Engineer: The target is the oligosaccharide biosynthesis protein Alg14 from Salinicola: MRALLVASFGGHLVQLERIAAHLSLGSTVWVTTRPASMDQPHHVITDFNKTTLWRAGRCAVDIQRILRHERCDAAISTGAAPGLLCLALARLGGSYTIWIDSVANVRRLSLSGRLATWLCHETLTQWPEVAASHRRVSYLGSVL

The starting nanobody is: EVQLVESGGGLVQAGGSLRLSCVASGITLGNGLTAWYRQPPGNERDWVATIVNRVTFYADSVKGRFTVSRDNAKNTLYLQMNSLEPEDTATYYCWDDKNKIWGQGTLVTVSS

This is the structural model for those sequences.
């Protein structure tokens, strides 16, 4: 199984790297919003957020090029907005999509996490309380 | 009736292996999130492994030794446990997240 692992630079990437250490996958492709040194195949996409939404179109073009080239069975993201966009496009392309909400959201999903419950196949949390309070959210387990 | 039934537990020496099965009836496991948990004697239930679609996640204490898998044709979740250690002694439960149900558990005892 080949999986696309997508995270914005910073805390989202750190969390996804920790989660990846608990994964057992055949191969991985990493997608980040800044260059990073990695042994696995790695791509950089255009970053954007709520105040820079005009950049989302370029991000989408970057993502679609990567999805055509890499042909992944699954896509996993810890955020943020570029990660969510990537999962939405990957789902349209036939990949199984998994959002893993930030550990910082101990009581509630993030905004992107709430959107992921509609856009992704699975929305996961590492907090049982969050999973219990959101019917579209599942408890992943204590990975971090 | 909707239920999950675990089997395959028993007594095994340290270094040994066991394969646990969890058969679902009345529901279909499909591609959703299913998981293994364990409860050591006198302790709380701990997460062991999760499978969602074909993506698998493992607790640090079992990664490299345990393998979770699911056979949708048999509607069964599996846990292959290798290199067993006495600290793996627990009652093992399967969990289906879609239907929010637990199995009844199967006891694994690892002797030194």

Analyst: Every structure and binding effect we discuss is computed rather than measured.

Engineer: With each chain numbered sequentially, true or false: T50D+F57A+Y58N in the nanobody changes binding very little.

Analyst: False; predicted binding deteriorates sharply. In the starting binder's CDR2, Phe57 rests against target Ile19, Leu23, Ile100 and Leu140, while Thr50 and Tyr58 hydrogen-bond to the target backbone at Leu140 and His22, respectively. The mutant cannot be placed reliably. Stripping a ring from that hydrophobic patch and adding a charge nearby could both hurt.

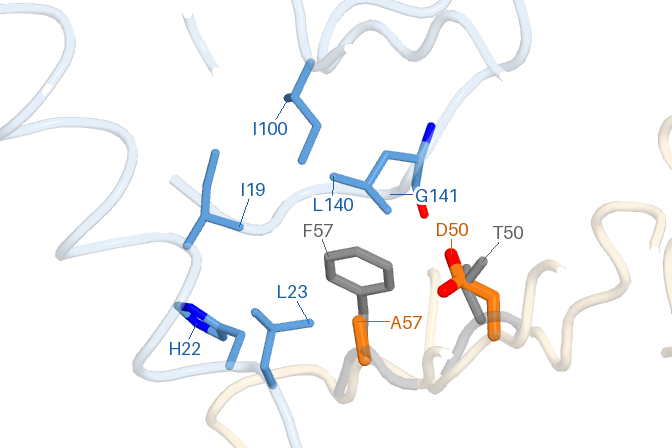
F57A and T50D overlaid on the earlier pose near target Leu23, Ile100 and Leu140, with old side chains gray, new ones orange and target residues blue. In every panel, a dashed line is a polar contact in that particular model; the text counts only contacts that most of the models share.

Engineer: Does R54K+F57Y improve binding?

Analyst: No, it makes predicted binding much worse. Binder Arg54 originally touches target Met1, but the mutant has no dependable pose to compare. Lysine keeps the charge, so I suspect the tyrosine hydroxyl among the nonpolar neighbors of position 57, though the changes aren't separated.

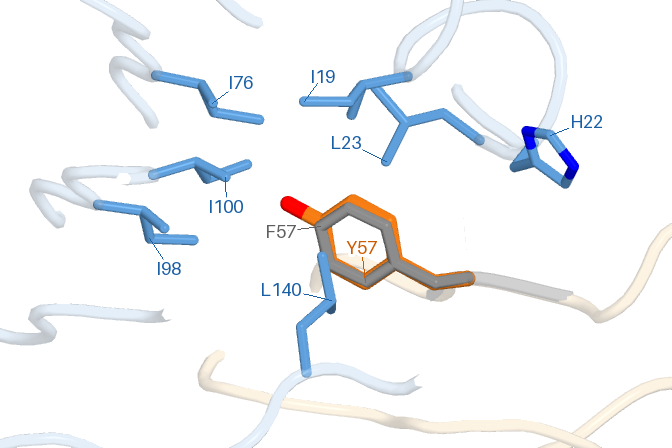
F57Y overlaid on the earlier pose, among target Ile19, Leu23, Ile100 and Leu140.

Engineer: Does L33F+F57W weaken binding?

Analyst: No, it is predicted to strengthen it, and this becomes the best design so far. In CDR1, Leu33 only grazes the target, whereas Phe33 sits against target Leu124 and Ser138. Binder Trp57 meets target Leu23, Leu124, Leu140 and Val143, and its ring NH donates a hydrogen bond to the Leu140 backbone. Binder Trp47 and Thr50 lose their bonds to that backbone, but the larger aromatics together seem to more than compensate.

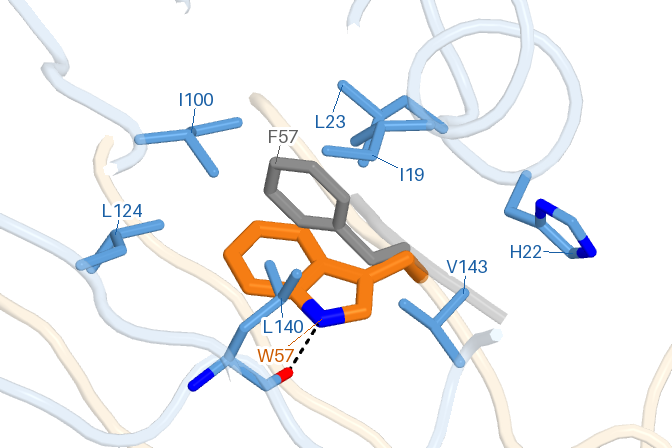
F57W beside target Leu23, Leu124, Leu140 and Val143.

Engineer: Could N31H+F33V boost binding?

Analyst: No, it likely reduces it, according to the prediction. Binder Val33 still reaches target Ser138 but not Leu124, and His31 lacks the backbone hydrogen bond that Asn31 makes to target Tyr96. Either loss could matter.

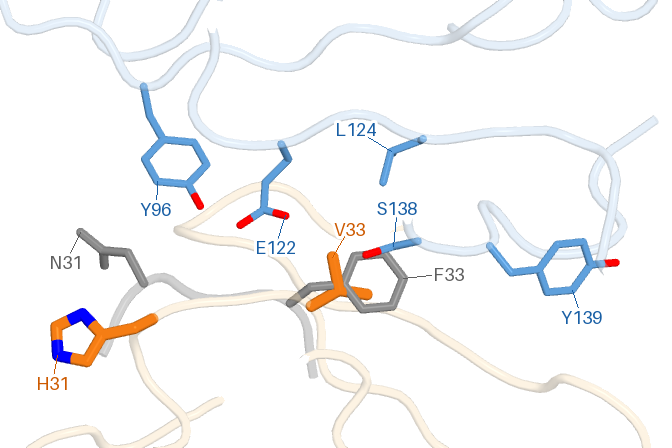
F33V and N31H near target Tyr96, Leu124 and Ser138.

Engineer: Should V55I be considered a downgrade from the best design so far?

Analyst: No, it is a large predicted upgrade, and we carry it forward. In CDR2, Val55 touches target Met1, Leu23 and Leu25, while Ile55 touches just Met1 and Leu25. Those contacts don't explain the gain; perhaps the extra carbon fills this hydrophobic spot more snugly.

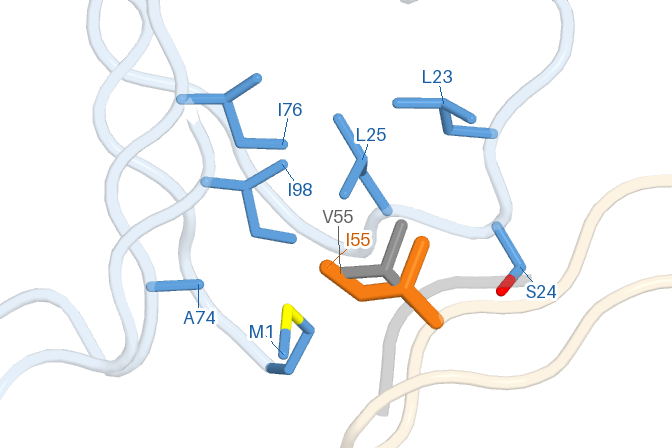
V55I among target Met1, Leu23 and Leu25.

Engineer: If we make G32N+F33Y+K100L, do we lose affinity?

Analyst: Yes, predicted affinity falls steeply, and no convincing pose emerges. Beforehand, Lys100 in CDR3 hydrogen-bonds to the backbone of target Arg135 and Val137, which a leucine side chain cannot do. Binder Gly32, only brushing the target, gains bulk, and Phe33 gains a hydroxyl. Any of these might contribute.

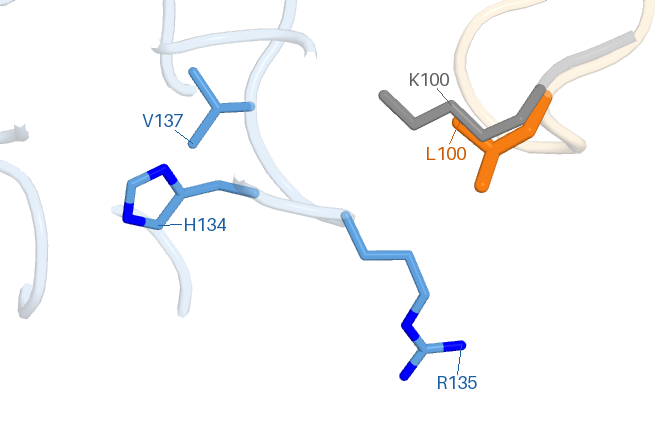
K100L overlaid on the earlier pose, near target His134, Arg135 and Val137.

Engineer: True or false: compared with the best design so far, T34S+N53H+D97Q changes binding very little.

Analyst: False; predicted binding improves, and all three changes are kept. Binder His53 retains the asparagine's contact with target Tyr96 and adds Asp73. Binder Gln97 trades the aspartate's hydrogen bond to target Ser138 for one to the Val137 backbone, which binder Lys100 releases. Binder residue 34 has no lasting contact either way. Longer reach at 53 and 97 may help, but no single change can be credited.

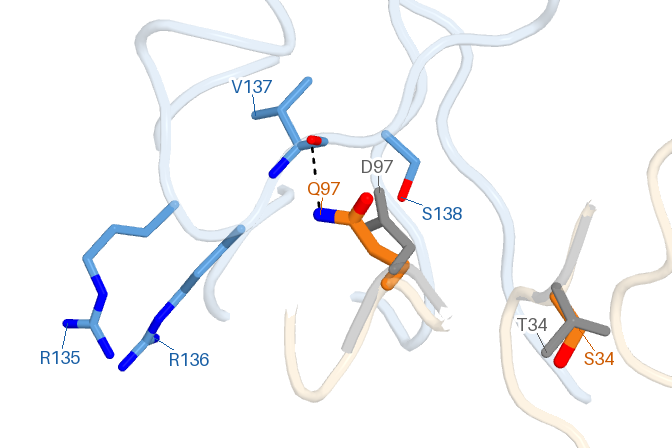
D97Q and T34S, with target Arg135, Val137 and Ser138.

Engineer: Does T56L+W57Q improve binding?

Analyst: No, modelled binding gets far worse. Binder Leu56 keeps its backbone bonds to target Ser24 but lacks the threonine hydroxyl that also bonds there. Binder Gln57 touches target Leu23 and Val143, giving up Leu124 and Leu140, including the hydrogen bond. A flexible polar side chain is probably a poor substitute for a broad ring here.

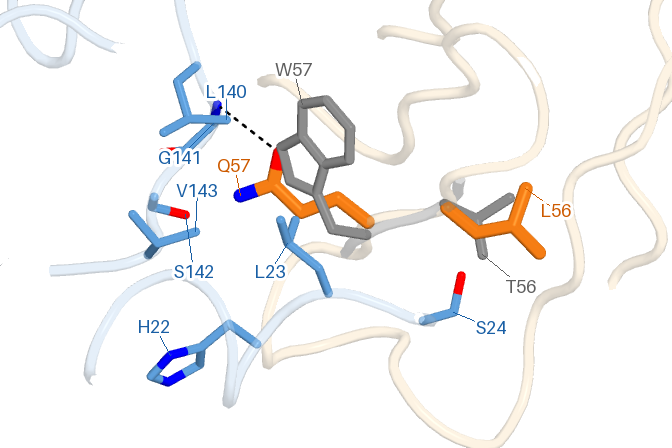
W57Q and T56L near target Leu23, Ser24, Leu140 and Val143.

Engineer: Does N31H alone weaken binding?

Analyst: No, predicted binding looks unaffected, and Asn31 stays. Both binder residues lie against target Tyr96 and hydrogen-bond to it through their backbone, which may explain the tolerance. That points to F33V as the trouble in N31H+F33V, although the surrounding design has since changed.

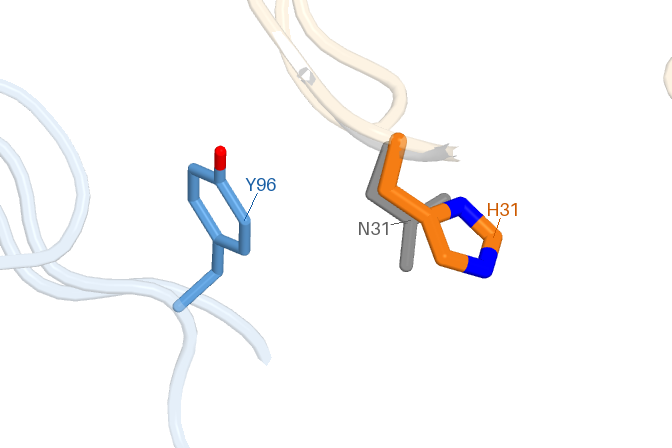
N31H beside target Tyr96.

Engineer: Could N31V+H53F+W57L boost affinity?

Analyst: No, it is expected to reduce it. Binder Phe53 adds contact with target Met1 and Ala74, but Val31 loses the hydrogen bond to target Tyr96. Binder Leu57 stays against target Leu23 and Leu140 while losing Leu124 and the backbone bond. The losses apparently outweigh the added contact.

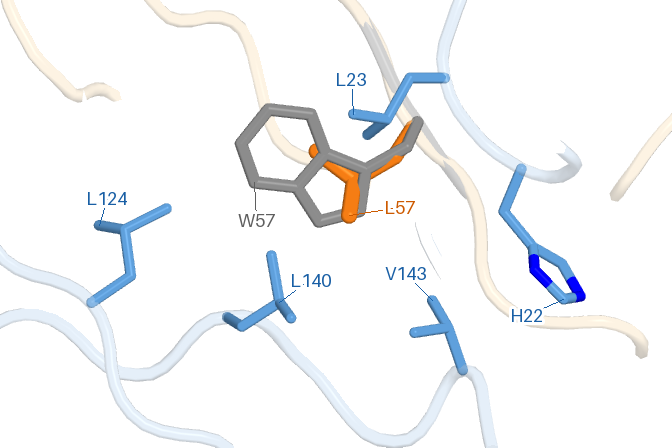
W57L among target Leu23, Leu124 and Leu140.

Engineer: Would the F33T mutant count as a downgrade?

Analyst: Yes, a predicted downgrade. Binder Thr33 gains hydrogen bonds to target Glu122 and Ser138 but no longer covers Leu124, the same contact valine loses. Polar groups must shed water to bond with each other, so the new bonds may be worth less than the ring's hydrophobic contact.

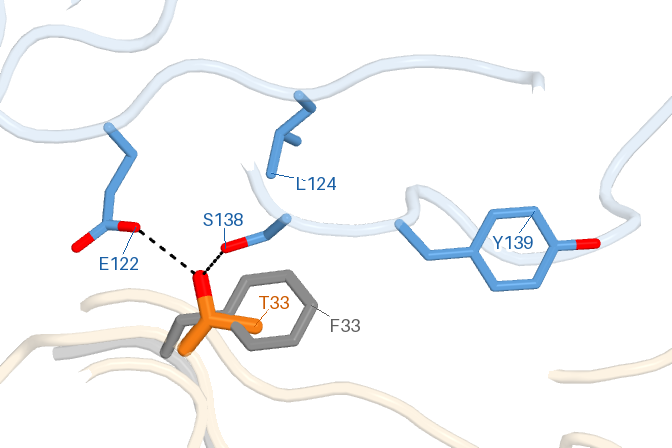
F33T near target Glu122, Leu124 and Ser138.

Engineer: If we make I55T, do we lose affinity?

Analyst: Yes, computed affinity falls a long way. Binder Thr55 touches target Leu23 in place of Met1 and Leu25. It branches like isoleucine but is smaller and polar, so it probably underfills the site and puts a hydroxyl in greasy surroundings.

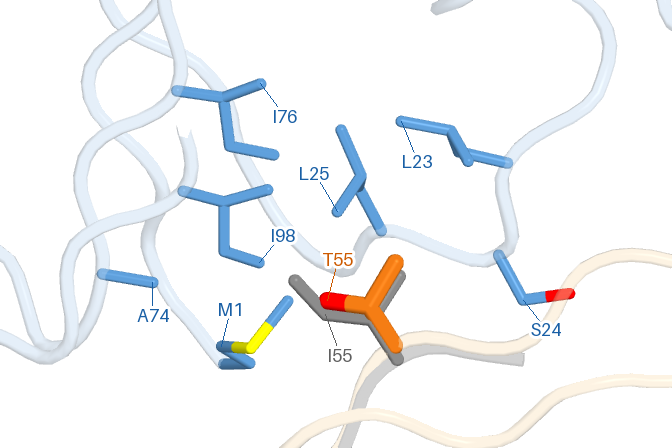
I55T among target Met1, Leu23 and Leu25.

Engineer: True or false: T50S+I55L makes little difference to binding.

Analyst: False; modelled binding deteriorates. Binder Leu55 still meets target Met1 and Leu25, and Ser50, like threonine, only skims target Leu140. Elsewhere, binder Asn31 and Val52 stop packing against target Tyr96 and Ile98, respectively. Leucine's different branching might shift the fit, though T50S could share the blame.

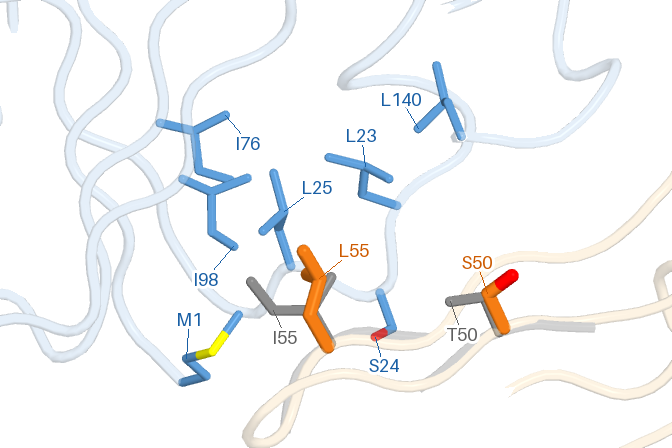
I55L and T50S with target Met1, Leu25, Ile98 and Leu140.

Engineer: Does F33D+V52I+W57Q improve binding?

Analyst: No, predicted binding is far worse, with no trustworthy pose. The mutant removes both binder rings that cover target Leu124 and may place a negative charge near target Glu122. It also enlarges binder Val52, which fits against target Tyr96, Ile98 and Glu122, but that effect can't be separated out.

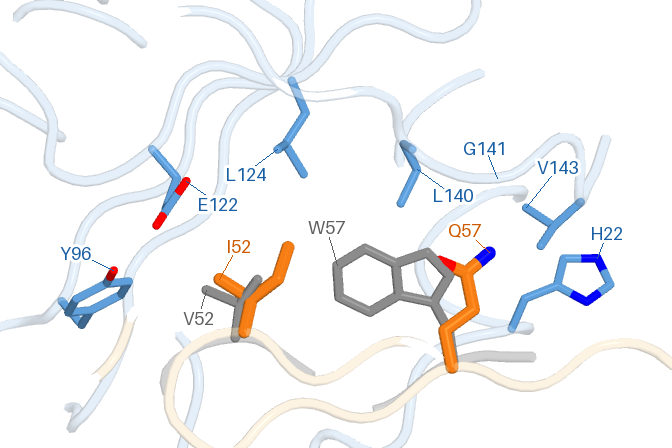
W57Q and V52I near target Tyr96, Glu122, Leu124 and Leu140.

Engineer: Does Q97L weaken binding?

Analyst: Yes, it is predicted to. Binder Leu97 still touches target Ser138 but cannot make glutamine's hydrogen bond to the Val137 backbone. As this is the only change, it suggests that the amide matters.

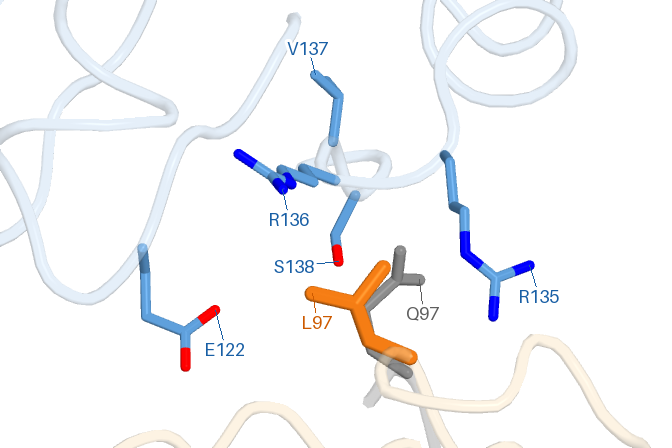
Q97L beside target Val137 and Ser138.

Engineer: Could F33Y+I55Q+W57A boost binding?

Analyst: No, it is expected to reduce it greatly, and the mutant's placement is uncertain. Binder position 55 turns polar where it faced target Met1 and Leu25, and 57 loses the ring spanning target Leu23, Leu124 and Leu140. Those changes could suffice, so we learn little about Tyr33 itself.

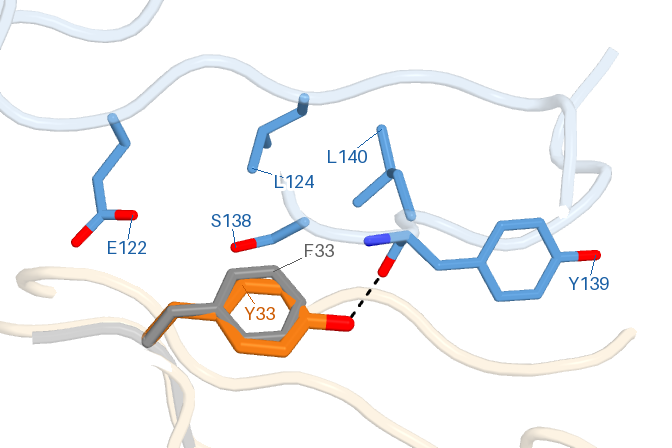
F33Y near target Glu122, Leu124 and Ser138.

Engineer: Which design is best overall?

Analyst: The one carrying L33F+T34S+N53H+V55I+F57W+D97Q. It has a confidently modelled interface and is predicted to bind far better than the start: EVQLVESGGGLVQAGGSLRLSCVASGITLGNGFSAWYRQPPGNERDWVATIVHRITWYADSVKGRFTVSRDNAKNTLYLQMNSLEPEDTATYYCWDQKNKIWGQGTLVTVSS

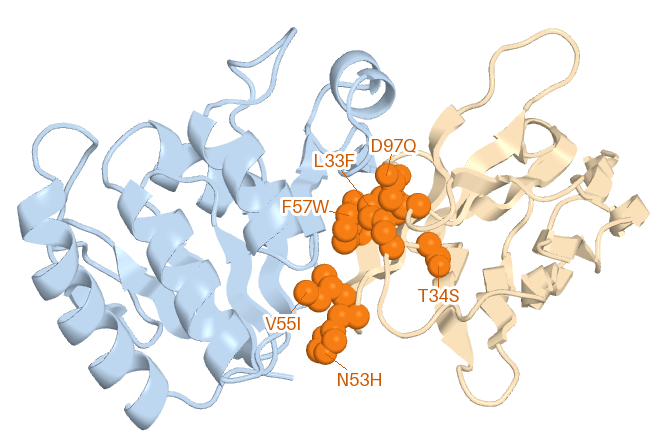
The whole final complex, with the target pale blue, the binder pale orange and side chains that differ from the start as orange spheres.

Engineer: What does this target want from a binder?

Analyst: The predictions favor a closely fitted hydrophobic center. On the binder, that means isoleucine at 55 against target Met1 and Leu25, phenylalanine at 33 over target Leu124, and tryptophan at 57, covering the target's leucines while bonding to its Leu140 backbone. Single changes support the choices at 33 and 55, whereas the case for 57 rests on combinations.

Around that center, they favor hydrogen-bonding side chains, most clearly binder Gln97 reaching the target's Val137 backbone. The final model also pairs binder Thr56 with target Ser24, binder Lys100 with target Arg135, and binder His53 and Arg54 with target Asp73, the arginine through a salt bridge. Binder position 31 accepts asparagine or histidine.

They disfavor smaller or more polar residues at 33, 55 and 57, and leucine in place of the hydrogen-bonding glutamine at 97. Even similar hydrophobic residues aren't interchangeable: at 55, isoleucine is predicted to do far better than valine.